# Nanobody design review: a bacterial peptidyl-prolyl cis-trans isomerase

Target isomerase: MQEIGATKSINVPKRKPMPKAPADVAGPPADAQVTASGLASKVLKKGDGGKRPQLTDVVTVHYTGWQTNGKGFDSSVARGKPATFPLNRVIAGWSEGVQLMTIGEERRFWIPENLAYKGRQGAPQGMLVFDVELLEIK

Starting nanobody: QVKLEESGGGLVQAGGSLRLSCAASGRIDGISAMGWFRQTPGKERELVAAIKWVTDTTHYADSVKGRFTISRDNAKSTVYLQMNSLKPEDTAVYYCAAFKLIADDIYWGPGTQVTVSS

This is the structural model for those sequences.
């Protein structure tokens, strides 16, 4: 049996499998919460019930994103390390949606195209589905 | 933020090969993809090749398919562009780019000149 030796790095997290798409990846279920913008979401794991991020905050998350056909396009879980974003410099669905969360919460978002990449060539097209775990608010 | 440094450019005869390298450093968490663009004077940058960071899915411009190969080194946050069967039309400044898809951000390197003589 042959090991993959190219990943013996001291400073790069080992890559993990892309998380499987959720059963409801094709669209928001009937019990999803829907805001006025059309953003749909569902709590998967309750957070601490405390502070929620503000638009001016920096957040640390684990996330995975899929298209509605189940094809994954990005994941901090697969990279093996959380990611950090200024909340006012992300796609609109994230800016709105992550502000609904408390630390420790896991939440699934169904983000309409107008709150994501708006059809921009080279970006994932259509409605996008994200699982997001809020780890830290800075 | 993200700092990108290219290397490997230079002068080469038509039909020859070059290998470009791009090392990423700084705030590299959240990088979704890296790639190469090229630009000739008076024209906009055009995408040459890209690789998604977690899936290793690649994309190539039609003009370079079968001749160029993009790859990455997990250990060094580095991407490479192997350019084979070079043509004078490939002459350009080649720019490394890193994409943070969630942040809708693109970071650029300073560029490296590739010149293919006939």
């Amino acid at each position: 049996m042959q090991e993959i030796g190219a990943t013996k790095s001291i400073n790069v997290p080992k890559r993990k499998p892309m998380p499987k798409a959720p059963a409801d990846v094709a669209g928001p279920p009937a019990d999803a919460q829907v805001t006025a913008s059309g953003l749909a979401s569902k709590v998967l794991k309750k957070g601490d019930g405390g502070k929620r991020p503000q638009l001016t905050d920096v957040v640390t998350v684990h996330y995975t994103g899929w298209q509605t056909n189940g094809k994954g396009f990005d994941s901090s879980v697969a990279r093996g390390k959380p990611a950090t974003f200024p909340l006012n410099r992300v796609i609109a669905g994230w800016s709105e949606g992550v502000q609904l969360m408390t630390i420790g919460e896991e939440r699934r978002f169904w983000i309409p195209e107008n709150l994501a990449y708006k059809g921009r060539q080279g970006a994932p097209q259509g409605m996008l589905v994200f699982d997001v775990e809020l780890l830290e608010i800075k | 933020q993200v700092k990108l440094e290219e290397s490997g450019g230079g002068l080469v005869q038509a039909g020859g090969s070059l290998r470009l390298s791009c090392a990423a450093s700084g705030r590299i968490d959240g990088i979704s993809a890296m790639g190469w663009f090229r630009q000739t004077p008076g024209k906009e940058r055009e995408l040459v090749a890209a690789i998604k960071w977690v899936t290793d899915t690649t994309h190539y411009a039609d003009s370079v398919k079968g001749r160029f190969t993009i790859s990455r080194d997990n250990a060094k946050s580095t991407v490479y562009l192997q350019m084979n069967s070079l043509k004078p039309e490939d002459t350009a400044v080649y720019y490394c780019a890193a994409f943070k898809l969630i942040a809708d951000d693109i970071y650029w390197g300073p560029g490296t000149q590739v010149t293919v003589s006939s």

Residues are numbered sequentially along each chain, without antibody numbering. All structures and outcomes come from prediction and may not reflect real binding.

The target site comprised a hydrophobic pocket (Tyr63, Phe85, Val90, Ile91, Trp94, Phe130), an adjoining surface (Phe73, Tyr117, Pro124) and a charged rim (Arg15, Asp74, Arg79, Arg89, Arg120). The nanobody's CDR3 placed Ile102 in the pocket and Leu101 beside it, while its Asp56, Asp104 and Asp105 paired with rim arginines.

## 1. Positions 54 and 102

Glutamine in place of Val54 and tyrosine in place of Ile102 were predicted to destabilize the complex greatly. Val54 had rested against target Asp74, Ala78 and Arg79, and Ile102 had filled the pocket. The variant had no reliable placement. Tyrosine may have been too bulky, though the changes were not tested separately.

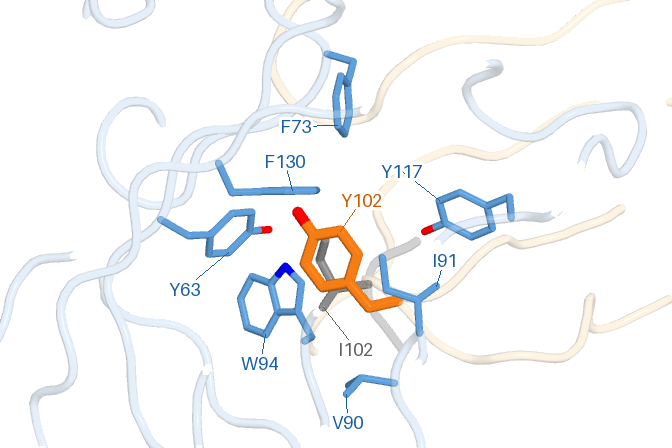
Tyrosine in place of Ile102 near target Tyr63 and Trp94, with the old side chain gray, the new one orange and target residues blue. The close-ups each come from a single predicted structure, whose polar contacts are dashed; the text follows the consensus of the predictions, so the two can differ.

## 2. Positions 32 and 101

With alanine in place of Ser32 and glycine in place of Leu101, the design was far inferior by the score. Ser32 had hydrogen-bonded to target Asp74, and Leu101 had covered target Phe73, Tyr117 and Pro124. Removing both the hydroxyl and the hydrophobic side chain plausibly explained why no dependable binding geometry emerged.

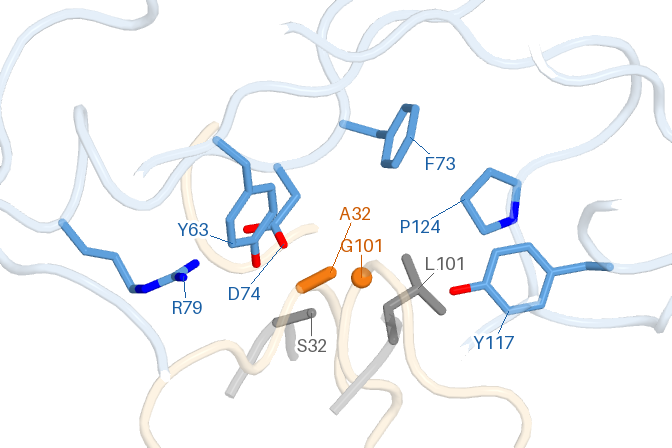
Glycine in place of Leu101 and alanine in place of Ser32, near target Phe73, Asp74 and Tyr117.

## 3. Positions 56 and 102

Tryptophan in place of Asp56 and threonine in place of Ile102 gave a far inferior score. Tryptophan could not reproduce the salt bridge to target Arg15, and threonine offered the pocket less nonpolar surface. Either could have mattered, but the docking was too uncertain to tell.

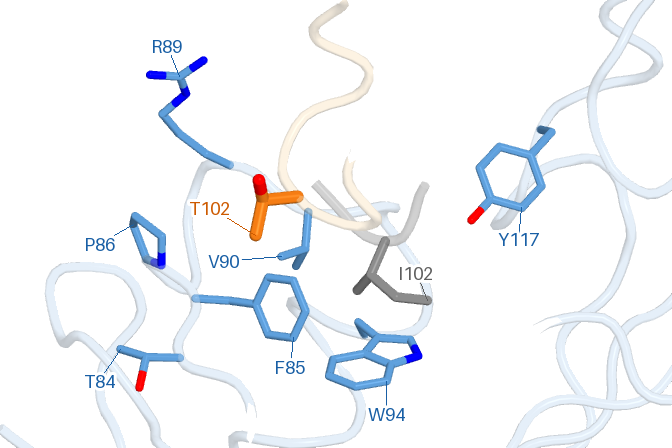
Threonine in place of Ile102, laid onto the earlier design's pose, near target Phe85, Val90 and Trp94.

## 4. Positions 30, 32 and 56

Alanine in place of Gly30, with threonine in place of both Ser32 and Asp56, was predicted to destabilize the complex. Gly30 had only grazed the target, whereas Ser32 and Asp56 had bonded to target Asp74 and Arg15. The variant's position was unresolved, leaving the cause open.

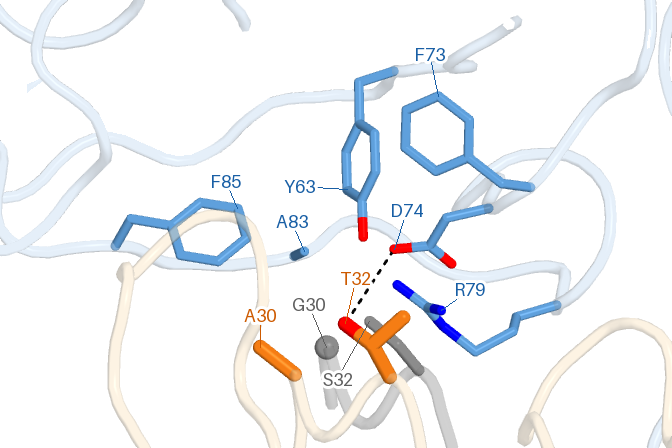
Threonine in place of Ser32 and alanine in place of Gly30, near target Asp74 and Arg79.

## 5. Positions 29 and 101

Tyrosine in place of Asp29 and serine in place of Leu101 proved far inferior by the score. Asp29 had touched target Ala83 and hydrogen-bonded to the backbone of target Thr84. No trustworthy arrangement was found, consistent with position 101 needing a substantial hydrophobic side chain, although tyrosine may have contributed.

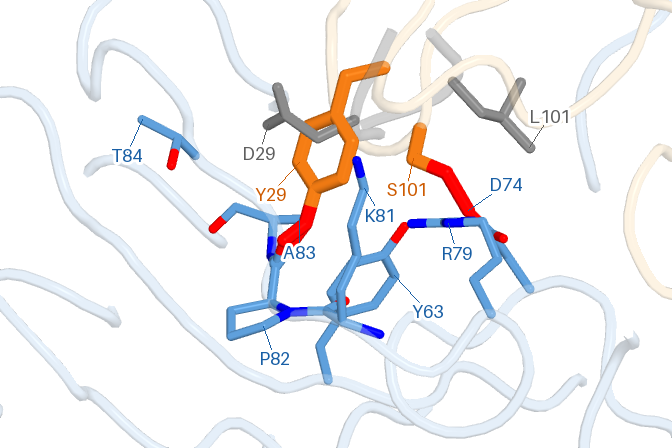
Serine in place of Leu101 and tyrosine in place of Asp29, near target Tyr63, Ala83 and Thr84.

## 6. Positions 29 and 52

Glutamate in place of Asp29 and tyrosine in place of Lys52 were predicted to stabilize the complex. The longer acid traded its earlier contacts for a salt bridge with target Lys81. Where lysine had only brushed target Phe73, Tyr52 lay against Phe73 and Pro124 and hydrogen-bonded to the target backbone at Gly122. An aromatic ring probably suited that nonpolar surface, though Leu101 lost contact with it at Phe73. This became the working design.

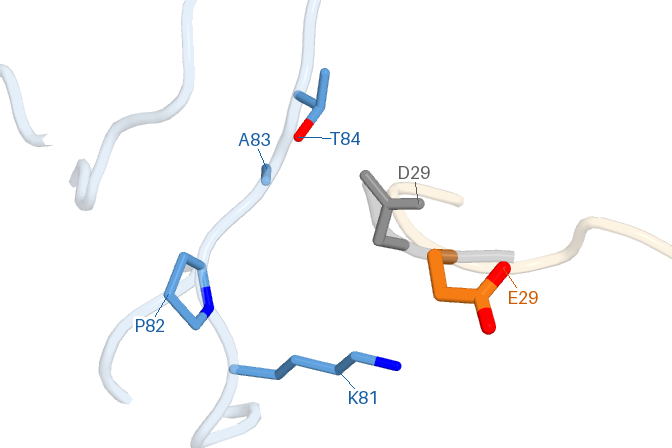
Glutamate in place of Asp29, near target Lys81, Ala83 and Thr84.

## 7. Positions 31, 102 and 104

Asparagine in place of Ile31, threonine in place of Ile102 and histidine in place of Asp104 were together inferior by the score. Asn31 gained a backbone hydrogen bond to target Arg79, and His104 exchanged the salt bridge to target Arg120 for contacts with target Arg89 and Val90. Thr102 kept its backbone bond to target Ile91 but no longer reached Tyr63 or Val90, suggesting a pocket poorly served by a polar side chain.

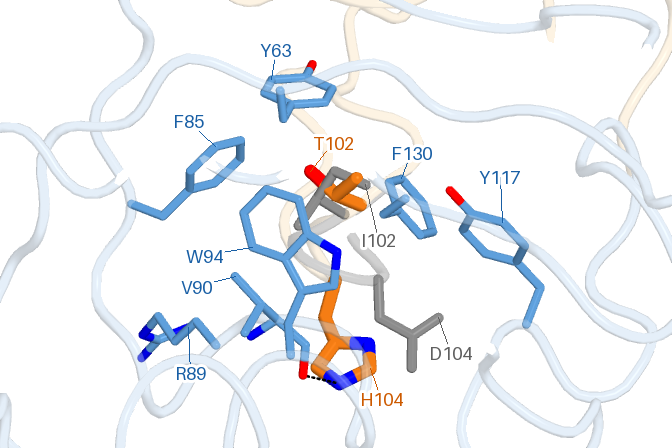
Threonine in place of Ile102 and histidine in place of Asp104, near target Phe85, Arg89 and Trp94.

## 8. Positions 99, 102 and 104

A large destabilization was predicted for leucine in place of Phe99, methionine in place of Ile102 and tryptophan in place of Asp104. Position 99 remained peripheral. Met102 occupied the pocket but lost the backbone hydrogen bond to target Ile91, while Trp104 leaned on target Tyr117, Arg120 and Ala123 without a salt bridge. Hydrophobic contact apparently did not compensate.

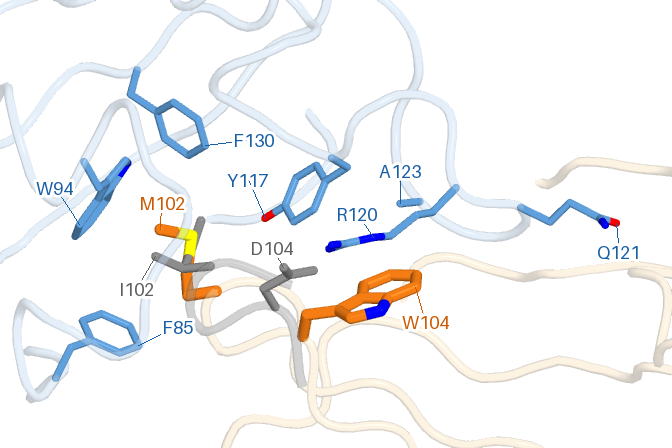
Methionine in place of Ile102 and tryptophan in place of Asp104, near target Trp94, Tyr117 and Arg120.

## 9. Positions 55 and 104

Arginine in place of Thr55 and asparagine in place of Asp104 left the score essentially unchanged, and neither was kept. Arg55 retained contact with target Met18 and reached Gly72. Asn104 replaced the salt bridge to target Arg120 with a hydrogen bond and touched target Ile91 and Tyr117, suggesting that the charge was dispensable.

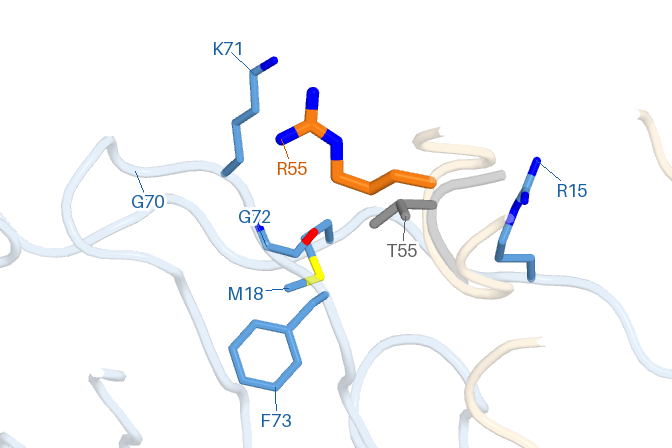
Arginine in place of Thr55, near target Met18 and Gly72.

## 10. Positions 30, 102 and 105

The design with leucine in place of Gly30, arginine in place of Ile102 and asparagine in place of Asp105 was far inferior by the score. Leu30 stayed marginal. Arg102 kept the backbone bond to target Ile91 but lost the pocket packing, as might be expected of a charged side chain. The salt bridges from binder positions 105 and 29 to target Arg89 and Lys81 also disappeared.

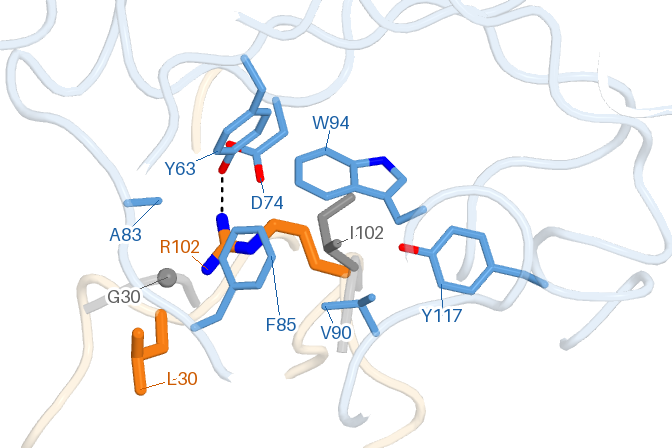
Arginine in place of Ile102 and leucine in place of Gly30, near target Tyr63, Phe85 and Trp94.

## 11. Positions 53 and 102

Histidine in place of Trp53 and methionine in place of Ile102 were predicted to destabilize the complex sharply. Position 53 lost its backbone hydrogen bond to target Arg15. Met102 again entered the pocket without bonding to target Ile91, so its long, flexible side chain may have held the loop in a poorer position.

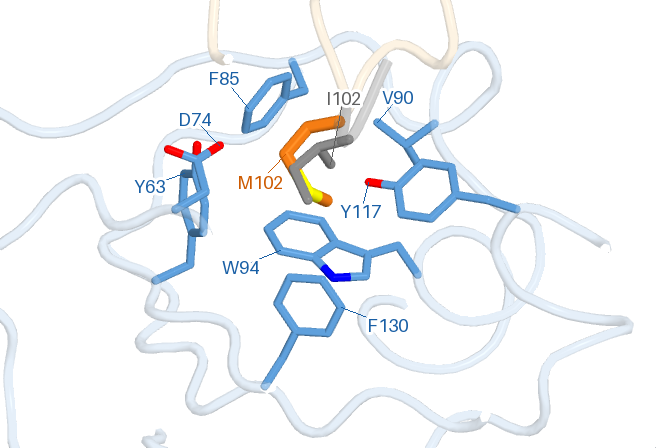
Methionine in place of Ile102, near target Tyr63, Phe85, Trp94 and Phe130.

## 12. Position 33

Arginine in place of Ala33 was superior by the score and entered the working design. Alanine had made no consistent contact, whereas arginine hydrogen-bonded to the backbone of target Gly122. Framework Arg45 also gained a backbone hydrogen bond with target Gln121. This isolated change suggested that a long hydrogen-bond donor helped secure that target loop.

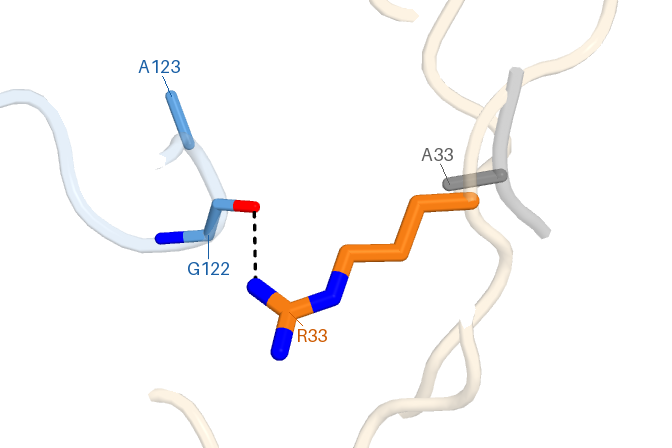
Arginine in place of Ala33, near target Gly122 and Ala123.

## 13. Positions 99 and 101

Methionine in place of Phe99 and phenylalanine in place of Leu101 produced a far inferior score. Position 99 moved from target Gly122 to Tyr117, and position 101 shifted its packing from target Tyr117, Ala123 and Pro124 to Tyr63 and Phe85. Binder Ser32 and Arg45 lost their hydrogen bonds. The pair appeared to displace the binder, with neither change individually implicated.

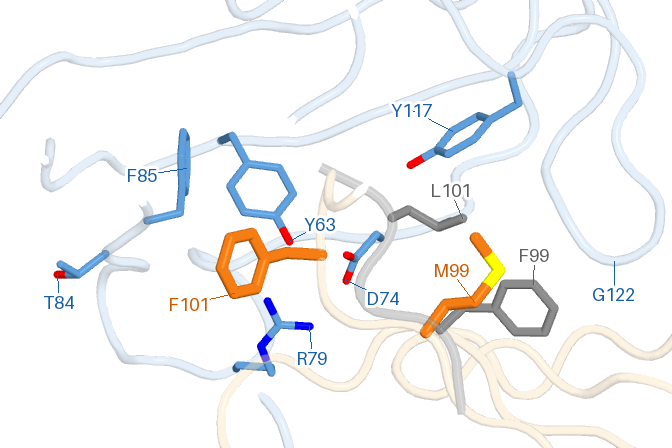
Phenylalanine in place of Leu101 and methionine in place of Phe99, with the old binder laid onto the new pose, near target Tyr63, Phe85 and Tyr117.

## 14. Positions 53, 102 and 104

Serine in place of Trp53, proline in place of Ile102 and asparagine in place of Asp104 were predicted to stabilize the complex. Ser53 made a backbone hydrogen bond to target Arg15, which tryptophan had by then only skimmed. Pro102 filled the pocket, kept the bond to target Ile91 and added one to Tyr117. Asn104 gave up its salt bridge for backbone-mediated hydrogen bonds with target Arg89, Val90 and Arg120. A compact, rigid ring plausibly suited an enzyme that acts on proline, although its contribution was not isolated. The working design took all three changes.

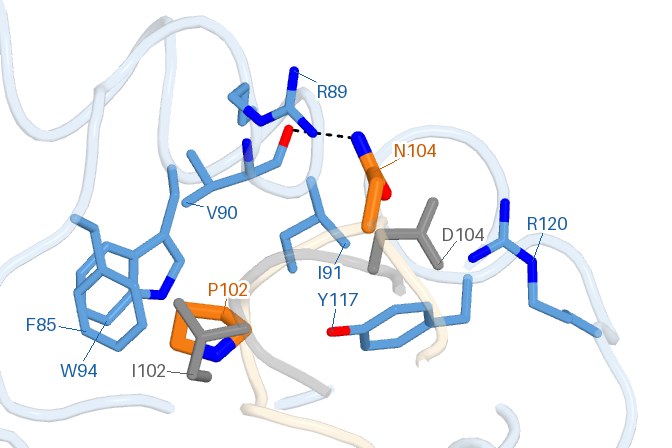
Proline in place of Ile102 and asparagine in place of Asp104, near target Arg89, Ile91 and Trp94.

## 15. Positions 28, 52 and 56

Methionine in place of Ile28, alanine in place of Tyr52 and arginine in place of Asp56 were inferior by the score. Position 28 remained outside the interface. Ala52 largely uncovered target Phe73, and Arg56 brought positive charge near target Arg15, where aspartate had lacked steady contact in the working design. Binder Ser53 and Val54 also lost touch with that arginine. Lost packing and repulsion were both plausible causes.

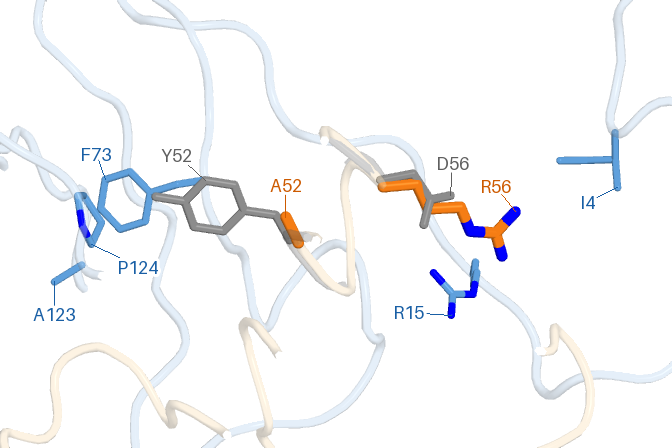
Alanine in place of Tyr52 and arginine in place of Asp56, near target Phe73 and Arg15.

## 16. Positions 101 and 103

With phenylalanine in place of Leu101 and leucine in place of Ala103, the design was superior by the score, and both changes were kept. Phe101 preserved leucine's contacts with target Tyr63, Phe73, Tyr117 and Pro124 and added Ala123. Leu103 retained the backbone bond to target Tyr117 and newly covered target Phe85 and Arg89. Both probably extended the hydrophobic fit. The contrast with step 13 suggested that Phe101 depended on its neighbors, here Phe99, Pro102 and Leu103.

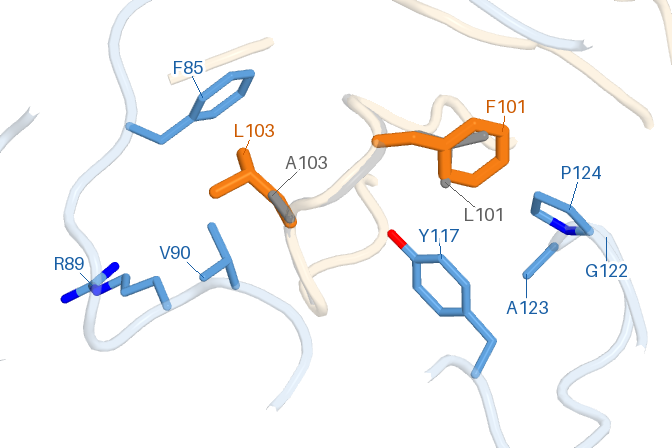
Phenylalanine in place of Leu101 and leucine in place of Ala103, near target Phe85, Tyr117 and Pro124.

## The resulting design

The best design came from step 16: QVKLEESGGGLVQAGGSLRLSCAASGRIEGISRMGWFRQTPGKERELVAAIYSVTDTTHYADSVKGRFTISRDNAKSTVYLQMNSLKPEDTAVYYCAAFKFPLNDIYWGPGTQVTVSS

It combined steps 6, 12, 14 and 16, was far superior to the start by the score, and had a confidently predicted interface.

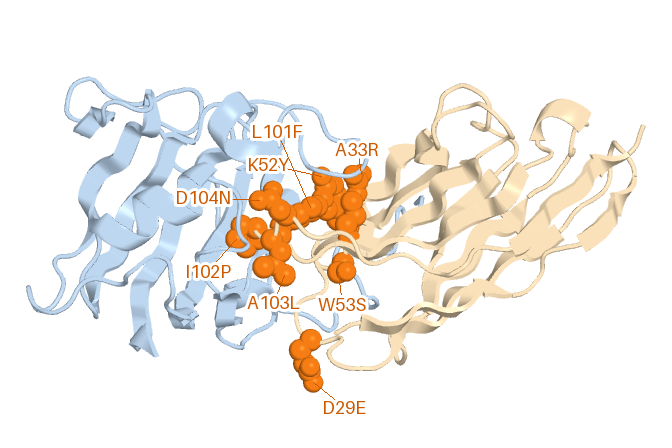
The whole final complex, with the target pale blue, the binder pale orange and side chains differing from the start as orange spheres.

## What the predictions favored

The predictions favored a compact nonpolar residue at binder position 102, proline in the best design, with its backbone bonded to target Ile91. Large hydrophobic residues flanked it at 101 and 103, and neutral Asn104 engaged the target backbone at Arg89 and Val90.

Around this core, they favored binder Tyr52 against target Phe73, Ser32 bonded to target Asp74, and Arg33 and Phe99 at target Gly122. Framework Phe37, Arg45 and Leu47 met target Gln121, and binder Asp56 paired with target Arg15.

Designs fared poorly with tyrosine, threonine, methionine or arginine at 102, glycine or serine at 101, or alanine at 52 with arginine at 56. These always appeared in combinations, so the predictions argue for avoiding them without establishing the cost of each.